A phenylalanine, its large nonpolar ring carried on a helix, is the most distinctive residue of this site on NADH-quinone oxidoreductase subunit E from Candidatus Tectomicrobia.

Target: MAVELSRESREQIEQLIERYPTRRAVMLPALHIVTKEFQLLDDDVCQAVADVLQLPMVDVKGVATFYDMFPTEPRGKHQLLVCINLPCALNGGRRVLRYLEGKLGIQAGETTPDGRCTLKGLECLAACDRAPMMYVNEDLHGELTEDKLDQLLGGLT

Starting 91-residue minibinder: GEEELEFYKEIFANDYEMFEFLRRKAEKNPSNPERAFRYMRNLLEDDRKYLEQFERAGLDSEEARELKAEIEELIEEIEEMLEIIEEMMRR

A model of the two together, with the target as the first chain:
């Protein structure tokens, strides 16, 4: 099924193409733009981005699936991204991930059956002195305890 | 002016985030770092062109000079990391 980017997204990407040194350099900014519009970067969205960038679709999909911040799978209303890079993992990041798996009834990489939360491990660099850490949507929370996790989950609508 | 400097700050922030992500991916997968290497090399090429573009813009404030130094440092970090990743690939 063909997907068309909105006029606004297409124009934003085209403006970046004129300002960036190469079309490839626009790849990640373009993916951020379309993530705001579509919420899921499936093959049809990736093809639409590829058409605007005049790059192969497989390159767009490859980037979208390689970087953790892009939603290439169905995701819930809320994103819970637990930091599991090495410093955070050593300070309880994997324990936080397992606690949330139990609390939400899903495994990392999945979305709750009611569509409210997606749980994932995140490998982006975060401030190590606040581990264990998690993004709830775009907000970073550190020094996580089970009590804080319960509070954060209870605050989600 | 200020709008142009803000644009370059946004590019730098994005490229720094990409570098940190790629570095960690390579470190976590030392036996198979080929995708991280390829994307890191692309990032280096883009950042070198981005630096040339920034220099041609002719911005001369203290903030612009600081951003230029940060871009140059990022490029050096990428170059050093590429050497490390190449060593991983030889193993």
């Amino acid at each position: 099924m063909a997907v068309e980017l909105s006029r606004e997204s297409r124009e934003q990407i085209e403006q970046l193409i004129e300002r960036y040194p190469t079309r490839r350099a626009v790849m990640l900014p373009a993916l951020h733009i379309v993530t705001k519009e579509f919420q899921l970067l499936d093959d049809d969205v990736c093809q639409a981005v590829a058409d605007v960038l005049q790059l192969p679709m497989v390159d767009v999909k490859g980037v979208a699936t390689f970087y953790d911040m892009f939603p290439t799978e169905p995701r819930g209303k809320h994103q819970l991204l637990v930091c599991i890079n090495l410093p955070c993992a050593l300070n309880g990041g994997r324990r936080v991930l397992r606690y949330l798996e139990g609390k939400l009834g899903i495994q990392a990489g999945e979305t709750t059956p009611d569509g409210r939360c997606t749980l994932k491990g995140l490998e982006c660099l975060a401030a190590c002195d606040r581990a264990p850490m998690m993004y709830v949507n775009e907000d970073l929370h550190g020094e996580l305890t089970e009590d804080k996790l319960d509070q954060l989950l209870g605050g989600l609508t | 002016g200020e709008e142009e400097l803000e644009f370059y700050k946004e590019i730098f922030a994005n490229d720094y985030e990409m570098f940190e992500f790629l570095r960690r991916k390579a470190e976590k997968n030392p036996s198979n770092p080929e995708r991280a290497f390829r994307y890191m090399r692309n990032l280096l090429e883009d950042d070198r062109k981005y630096l040339e573009q920034f220099e041609r813009a002719g911005l001369d404030s203290e903030e612009a000079r600081e951003l230029k130094a940060e871009i140059e440092e990022l490029i050096e970090e990428i170059e050093e990391m590429l050497e490390i990743i190449e060593e991983m690939m030889r193993r």

Every binding verdict here, like every structure, is computed rather than measured. Each candidate mutates the baseline, the best binder so far. Residues are the binder's unless called the target's.

## Candidate 1

Q: Do phenylalanine in place of both Leu22 and Tyr39, and serine in place of Ala36, improve binding?

A: No, predicted binding worsens. Neither this candidate nor the start docks reliably, so contacts cannot say why.

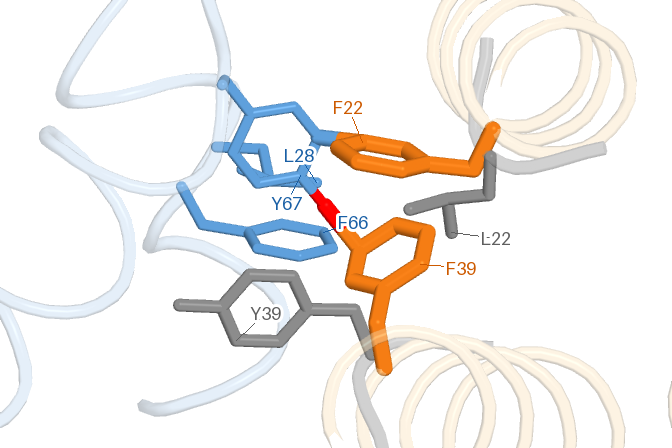
Phenylalanines at 22 and 39 near target Leu28, Phe66 and Tyr67, with old side chains gray, new ones orange and target residues blue. The close-ups each come from a single predicted structure, whose polar contacts are dashed; a bond that most other predictions lack is treated as absent in the text.

## Candidate 2

Q: How does binding change with serine in place of Leu22, leucine in place of Arg24 and glutamate in place of Ala36?

A: It is predicted to weaken, again without a dependable pose to interpret.

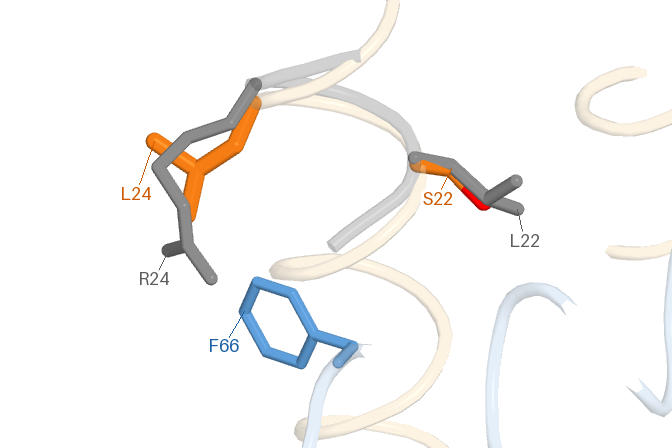
Serine at 22 and leucine at 24, with target Phe66.

## Candidate 3

Q: Is methionine in place of Lys28, on helix 1, likely to harm binding?

A: No, it is predicted to be neutral. Placement remains uncertain, and the start stays the baseline.

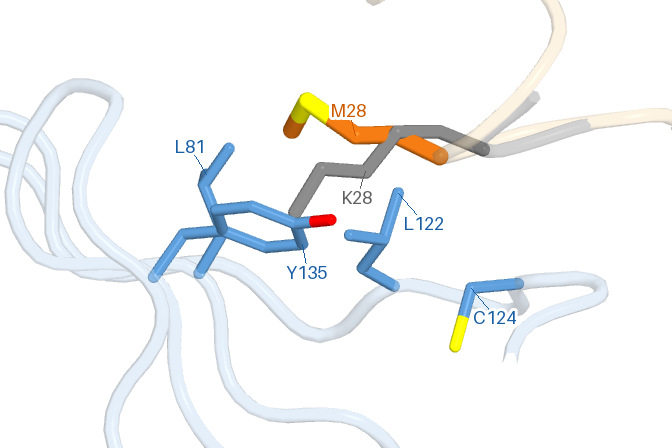
Methionine at 28, with target Leu81, Leu122 and Tyr135.

## Candidate 4

Q: Does tyrosine in place of Phe21 improve binding?

A: Yes, predicted binding improves, and this becomes the baseline. A credible pose appears, with Tyr21 on helix 1 lying against target Phe66, Tyr67, Glu123 and Leu125. It hydrogen-bonds to the target's Phe66 and Asp68 backbone and Asp68 side chain. The added hydroxyl probably anchors a ring that could otherwise slide.

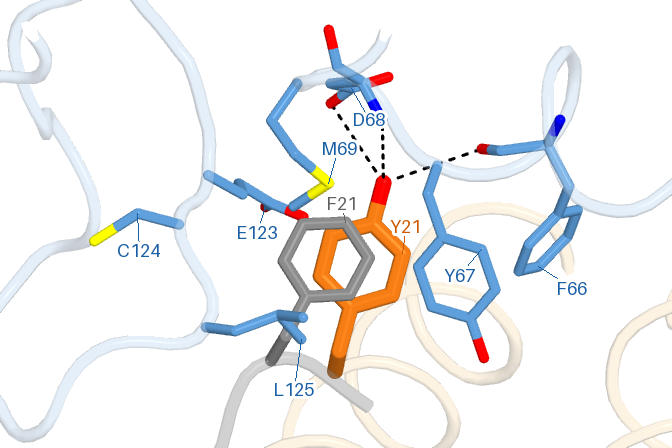
Tyrosine at 21, with target Phe66, Tyr67 and Asp68.

## Candidate 5

Q: How does binding change with valine in place of both Tyr21 and Leu22, leucine in place of Tyr39 and arginine in place of Glu45?

A: It is predicted to be far weaker, with no reliable pose. The first three residues touched target Phe66, both tyrosines bonded to target backbone, and Glu45 paired with target Arg24. Any of these losses could contribute.

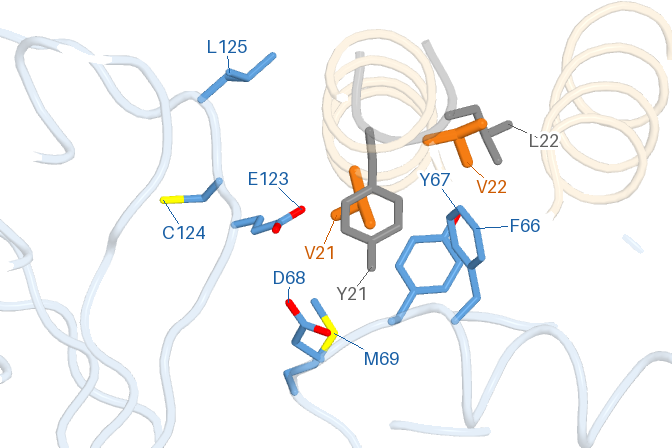
Valines at 21 and 22, with target Phe66 and Asp68.

## Candidate 6

Q: Are methionine in place of both Arg35 and Gln53, and isoleucine in place of Lys49, likely to be harmful?

A: Yes, modelled binding weakens and docking becomes uncertain. Along helix 2, Arg35 hydrogen-bonded to target Gly62 and Thr65, Lys49 touched target Thr22, and Gln53 bonded to target Arg19's backbone. Their effects are not separated here.

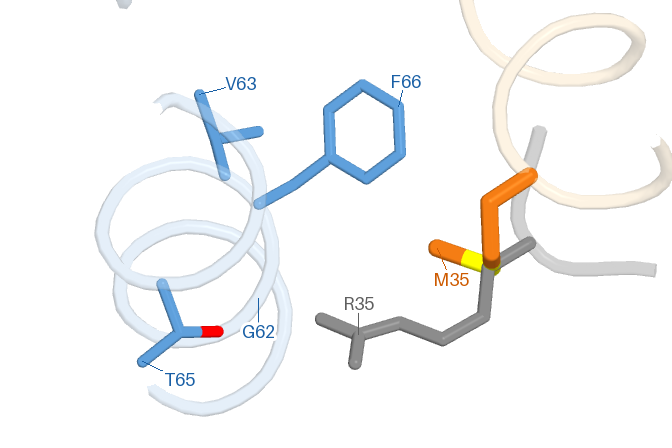
Methionine at 35, with target Gly62, Thr65 and Phe66.

## Candidate 7

Q: Does asparagine in place of Asp46 improve binding?

A: No, predicted binding is far worse and the pose unreliable. On helix 2, Asp46 hydrogen-bonded to target Thr22 and formed a salt bridge with target Arg24. Asparagine is similar in size but neutral, suggesting that the charge matters.

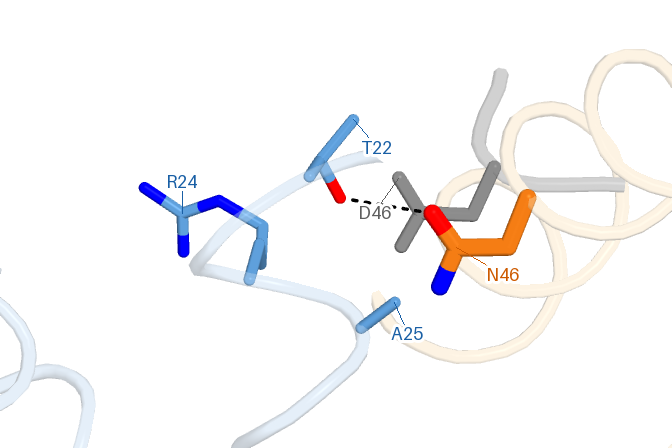
Asparagine at 46, with target Thr22, Arg24 and Ala25.

## Candidate 8

Q: How does binding change with glutamate in place of Phe7, tyrosine in place of Arg35 and isoleucine in place of Tyr39?

A: Computed binding is much weaker, without a settled pose. Phe7 rested on target Arg19 and Tyr20, while Arg35 and Tyr39 bonded to target Gly62's backbone and touched target Phe66. No single mutation can be blamed.

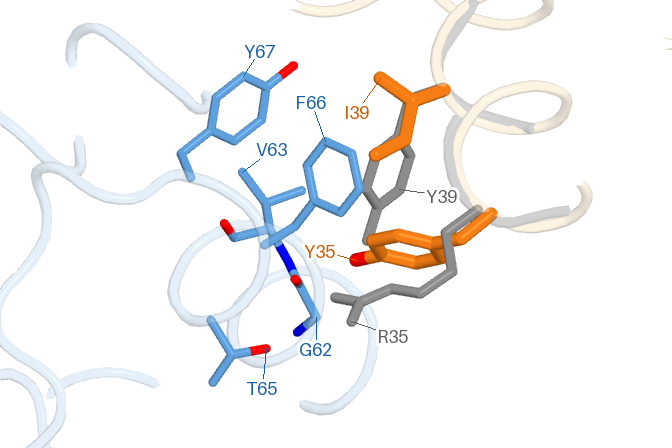
Tyrosine at 35 and isoleucine at 39, with target Gly62 and Phe66.

## Candidate 9

Q: Is methionine in place of Gln53, alone, likely to be harmful?

A: No, it is expected to be neutral, and the baseline stands. A hydrogen bond to target Arg19's backbone gives way to packing against target Tyr20 and Pro21, apparently an even trade.

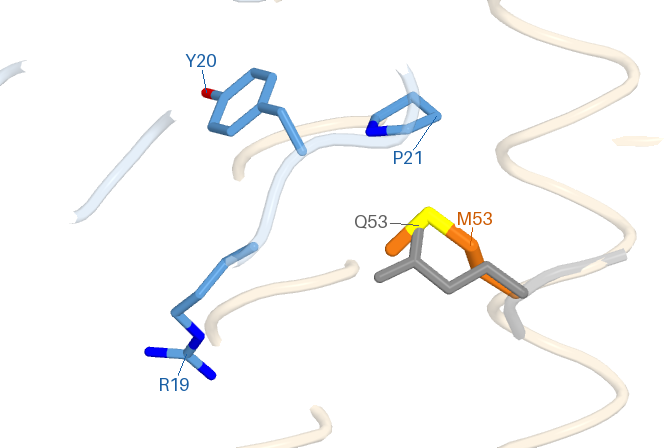
Methionine at 53, with target Arg19, Tyr20 and Pro21.

## Candidate 10

Q: Do aspartate in place of Phe7, valine in place of Glu17 and serine in place of Lys49 improve binding?

A: No, predicted binding worsens and placement becomes doubtful. Phe7 touched target Arg19 and Tyr20, Glu17 target Leu125, and Lys49 target Thr22. The shorter replacements may not reach them.

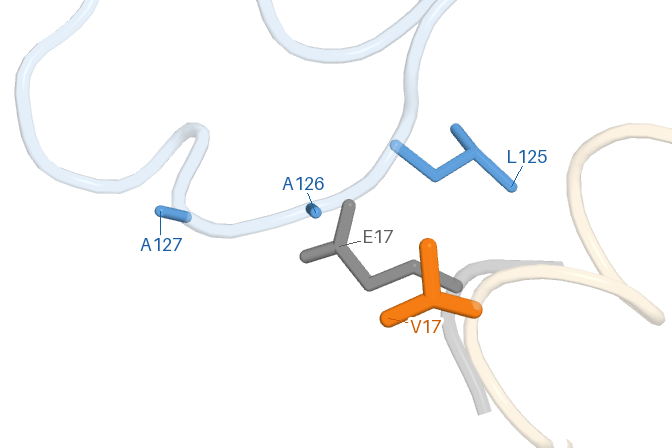
Valine at 17, with target Leu125, Ala126 and Ala127.

## Candidate 11

Q: How does binding change with glutamate in place of Met18 and arginine in place of both Lys28 and Glu83?

A: It is predicted to tighten, and all three carry forward. Glu18 touches target Leu28 as methionine did. Position 28 trades a salt bridge with target Glu123 for a glancing contact with target Asn85, and Glu17 leaves target Leu125. Position 83, on helix 3, has no lasting contact either way. These contacts do not explain the gain.

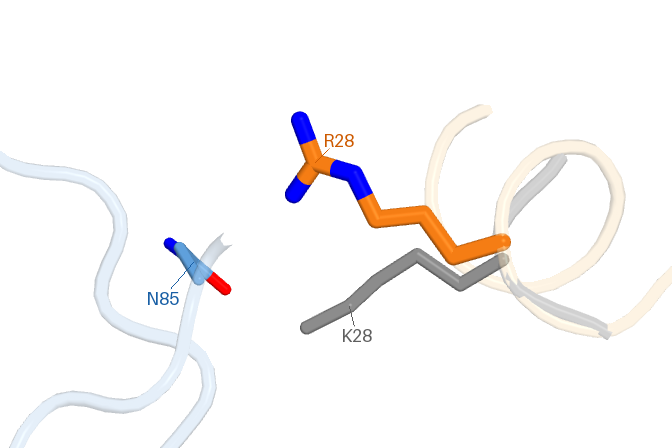
Arginine at 28, with target Asn85.

## Candidate 12

Q: Are serine in place of Phe7 and aspartate in place of both Glu20 and Asn42 likely to be harmful?

A: No, they are predicted to help, and join the baseline. Ser7 replaces ring packing with a hydrogen bond to target Arg19, which also gains a salt bridge from Glu10. Tyr21 regains a bond to target Phe66's backbone. Position 42 still touches target Arg24, whose charge may suit aspartate, while position 20 stays off the interface. The credit cannot be divided.

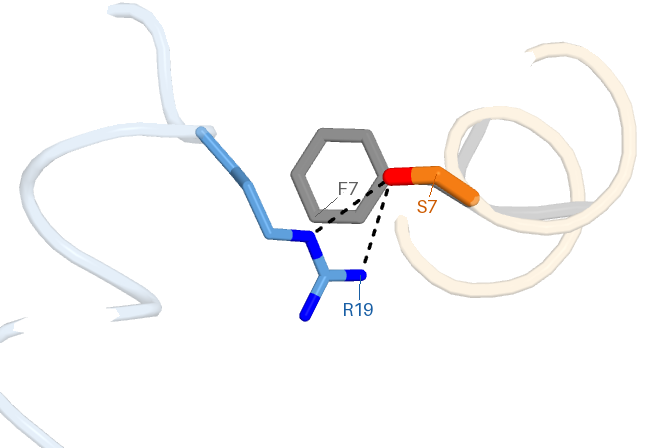
Serine at 7, with target Arg19.

## Candidate 13

Q: Does valine in place of Glu18 improve binding?

A: No, modelled binding worsens. Valine keeps the contact with target Leu28 but loses the packing and hydrogen bond that Glu18 makes with target Tyr67 in this baseline, perhaps for lack of reach and polarity. Tyr21's bond to target Phe66 also disappears.

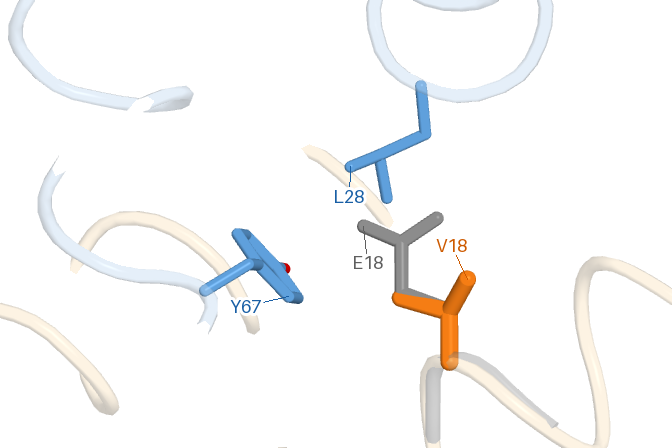
Valine at 18, with target Leu28 and Tyr67.

## Candidate 14

Q: How does binding change with phenylalanine in place of Glu17?

A: It is predicted to tighten, giving a new baseline. Glu17 had no persistent contact, whereas the ring reaches from helix 1 to target Met69 and Ala126, plausibly burying nonpolar surface.

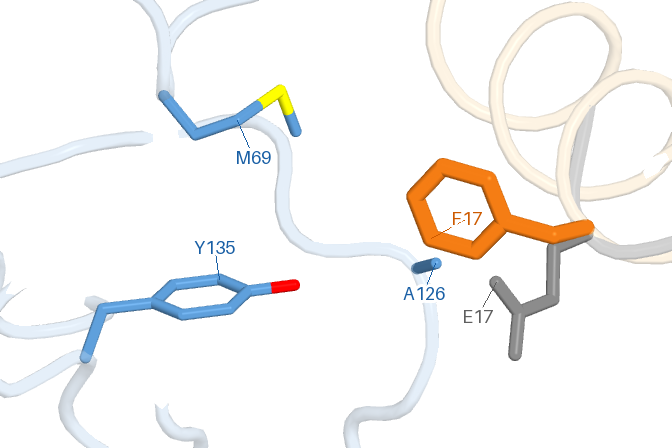
Phenylalanine at 17, with target Met69, Ala126 and Tyr135.

## Candidate 15

Q: Is phenylalanine in place of Leu22 likely to be harmful?

A: Yes, the predicted harm is large, and no trustworthy pose remains. Leu22 sat against target Phe66, where a bulkier, rigid ring probably does not fit.

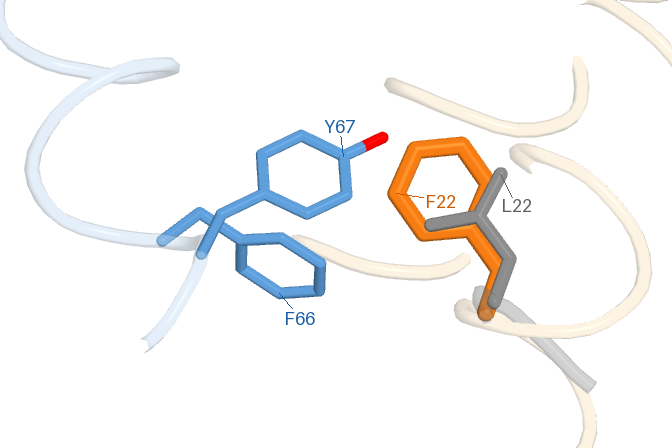
Phenylalanine at 22, with target Phe66 and Tyr67.

## Candidate 16

Q: Does glutamate in place of Asp46 improve binding?

A: No, computed binding worsens. Glutamate still touches target Ala25 but loses target Thr22 and Arg24. Asp42 and Glu45 also lose bonds to that arginine, although Lys49 gains target Pro21. With charge preserved, the extra length seems to upset the network.

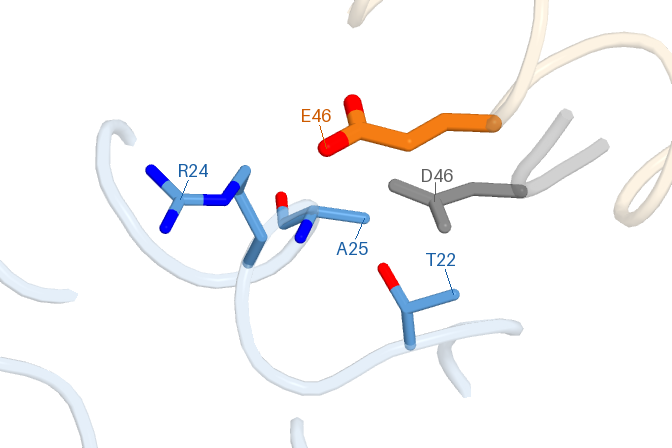
Glutamate at 46, with target Thr22, Arg24 and Ala25.

## Candidate 17

Q: How does binding change with alanine in place of Ser7, phenylalanine in place of Tyr21 and tyrosine in place of Lys25?

A: It is predicted to weaken. All three still touch the target, but position 7 loses its hydrogen bond to target Arg19, and positions 21 and 25 their polar links to target Asp68. Glu10, Asn14 and Tyr39 also lose polar contacts. Packing apparently cannot cover the combined loss.

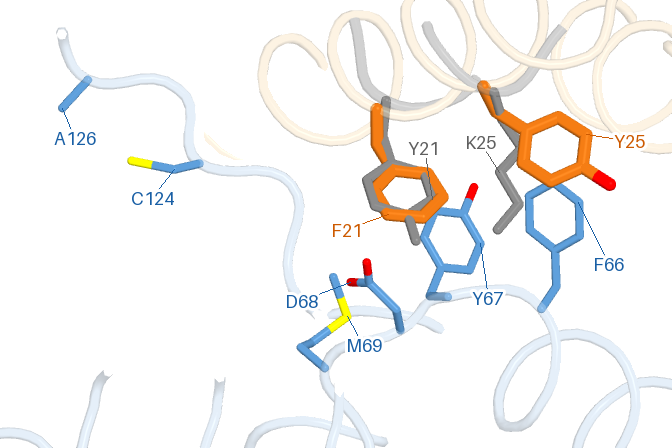
Phenylalanine at 21 and tyrosine at 25, with target Phe66 and Asp68.

## Candidate 18

Q: Are isoleucine in place of Leu22, tyrosine in place of Lys25 and methionine in place of both Arg35 and Gln53 likely to be harmful?

A: No, they are predicted to help, and all are kept. Positions 22, 25 and 35 stay against target Phe66, Met53 meets target Tyr20 and Pro21, and Arg38 gains a salt bridge with target Asp59. Polar links to target Arg19, Tyr20, Gly62 and Asp68's side chain disappear. A more nonpolar surround may suit target Phe66, but only Met53 has been tested alone, with a neutral result.

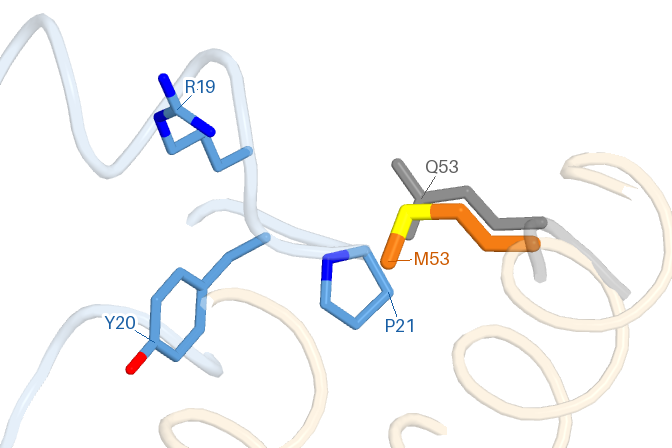
Methionine at 53, with target Arg19, Tyr20 and Pro21.

## What the predictions favor

Candidate 18 is the best design, predicted to bind far better than the start: GEEELESYKEIFANDYFEFDYIRRYAERNPSNPEMAFRYMRDLLEDDRKYLEMFERAGLDSEEARELKAEIEELIEEIEEMLRIIEEMMRR

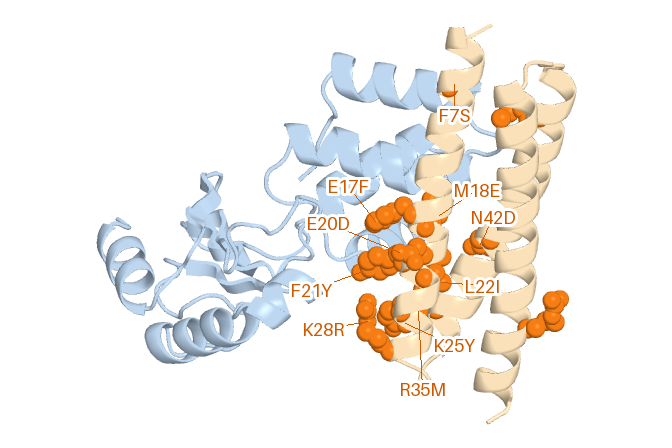
The final complex, target pale blue and binder pale orange, with mutated side chains as orange spheres.

The predictions favor enclosing target Phe66 with aromatic and nonpolar side chains at 21, 22, 25, 35 and 39. Tyrosines at 21 and 39 also bond to target backbone, though only the benefit at 21 is isolated. Nearby, they favor phenylalanine at 17 and glutamate over valine at 18.

Target Arg24 is met by acids at 42, 45 and 46, with aspartate's charge and length preferred at 46. The predictions argue against neutralizing or lengthening that aspartate, putting phenylalanine at 22, or removing the hydroxyl from Tyr21.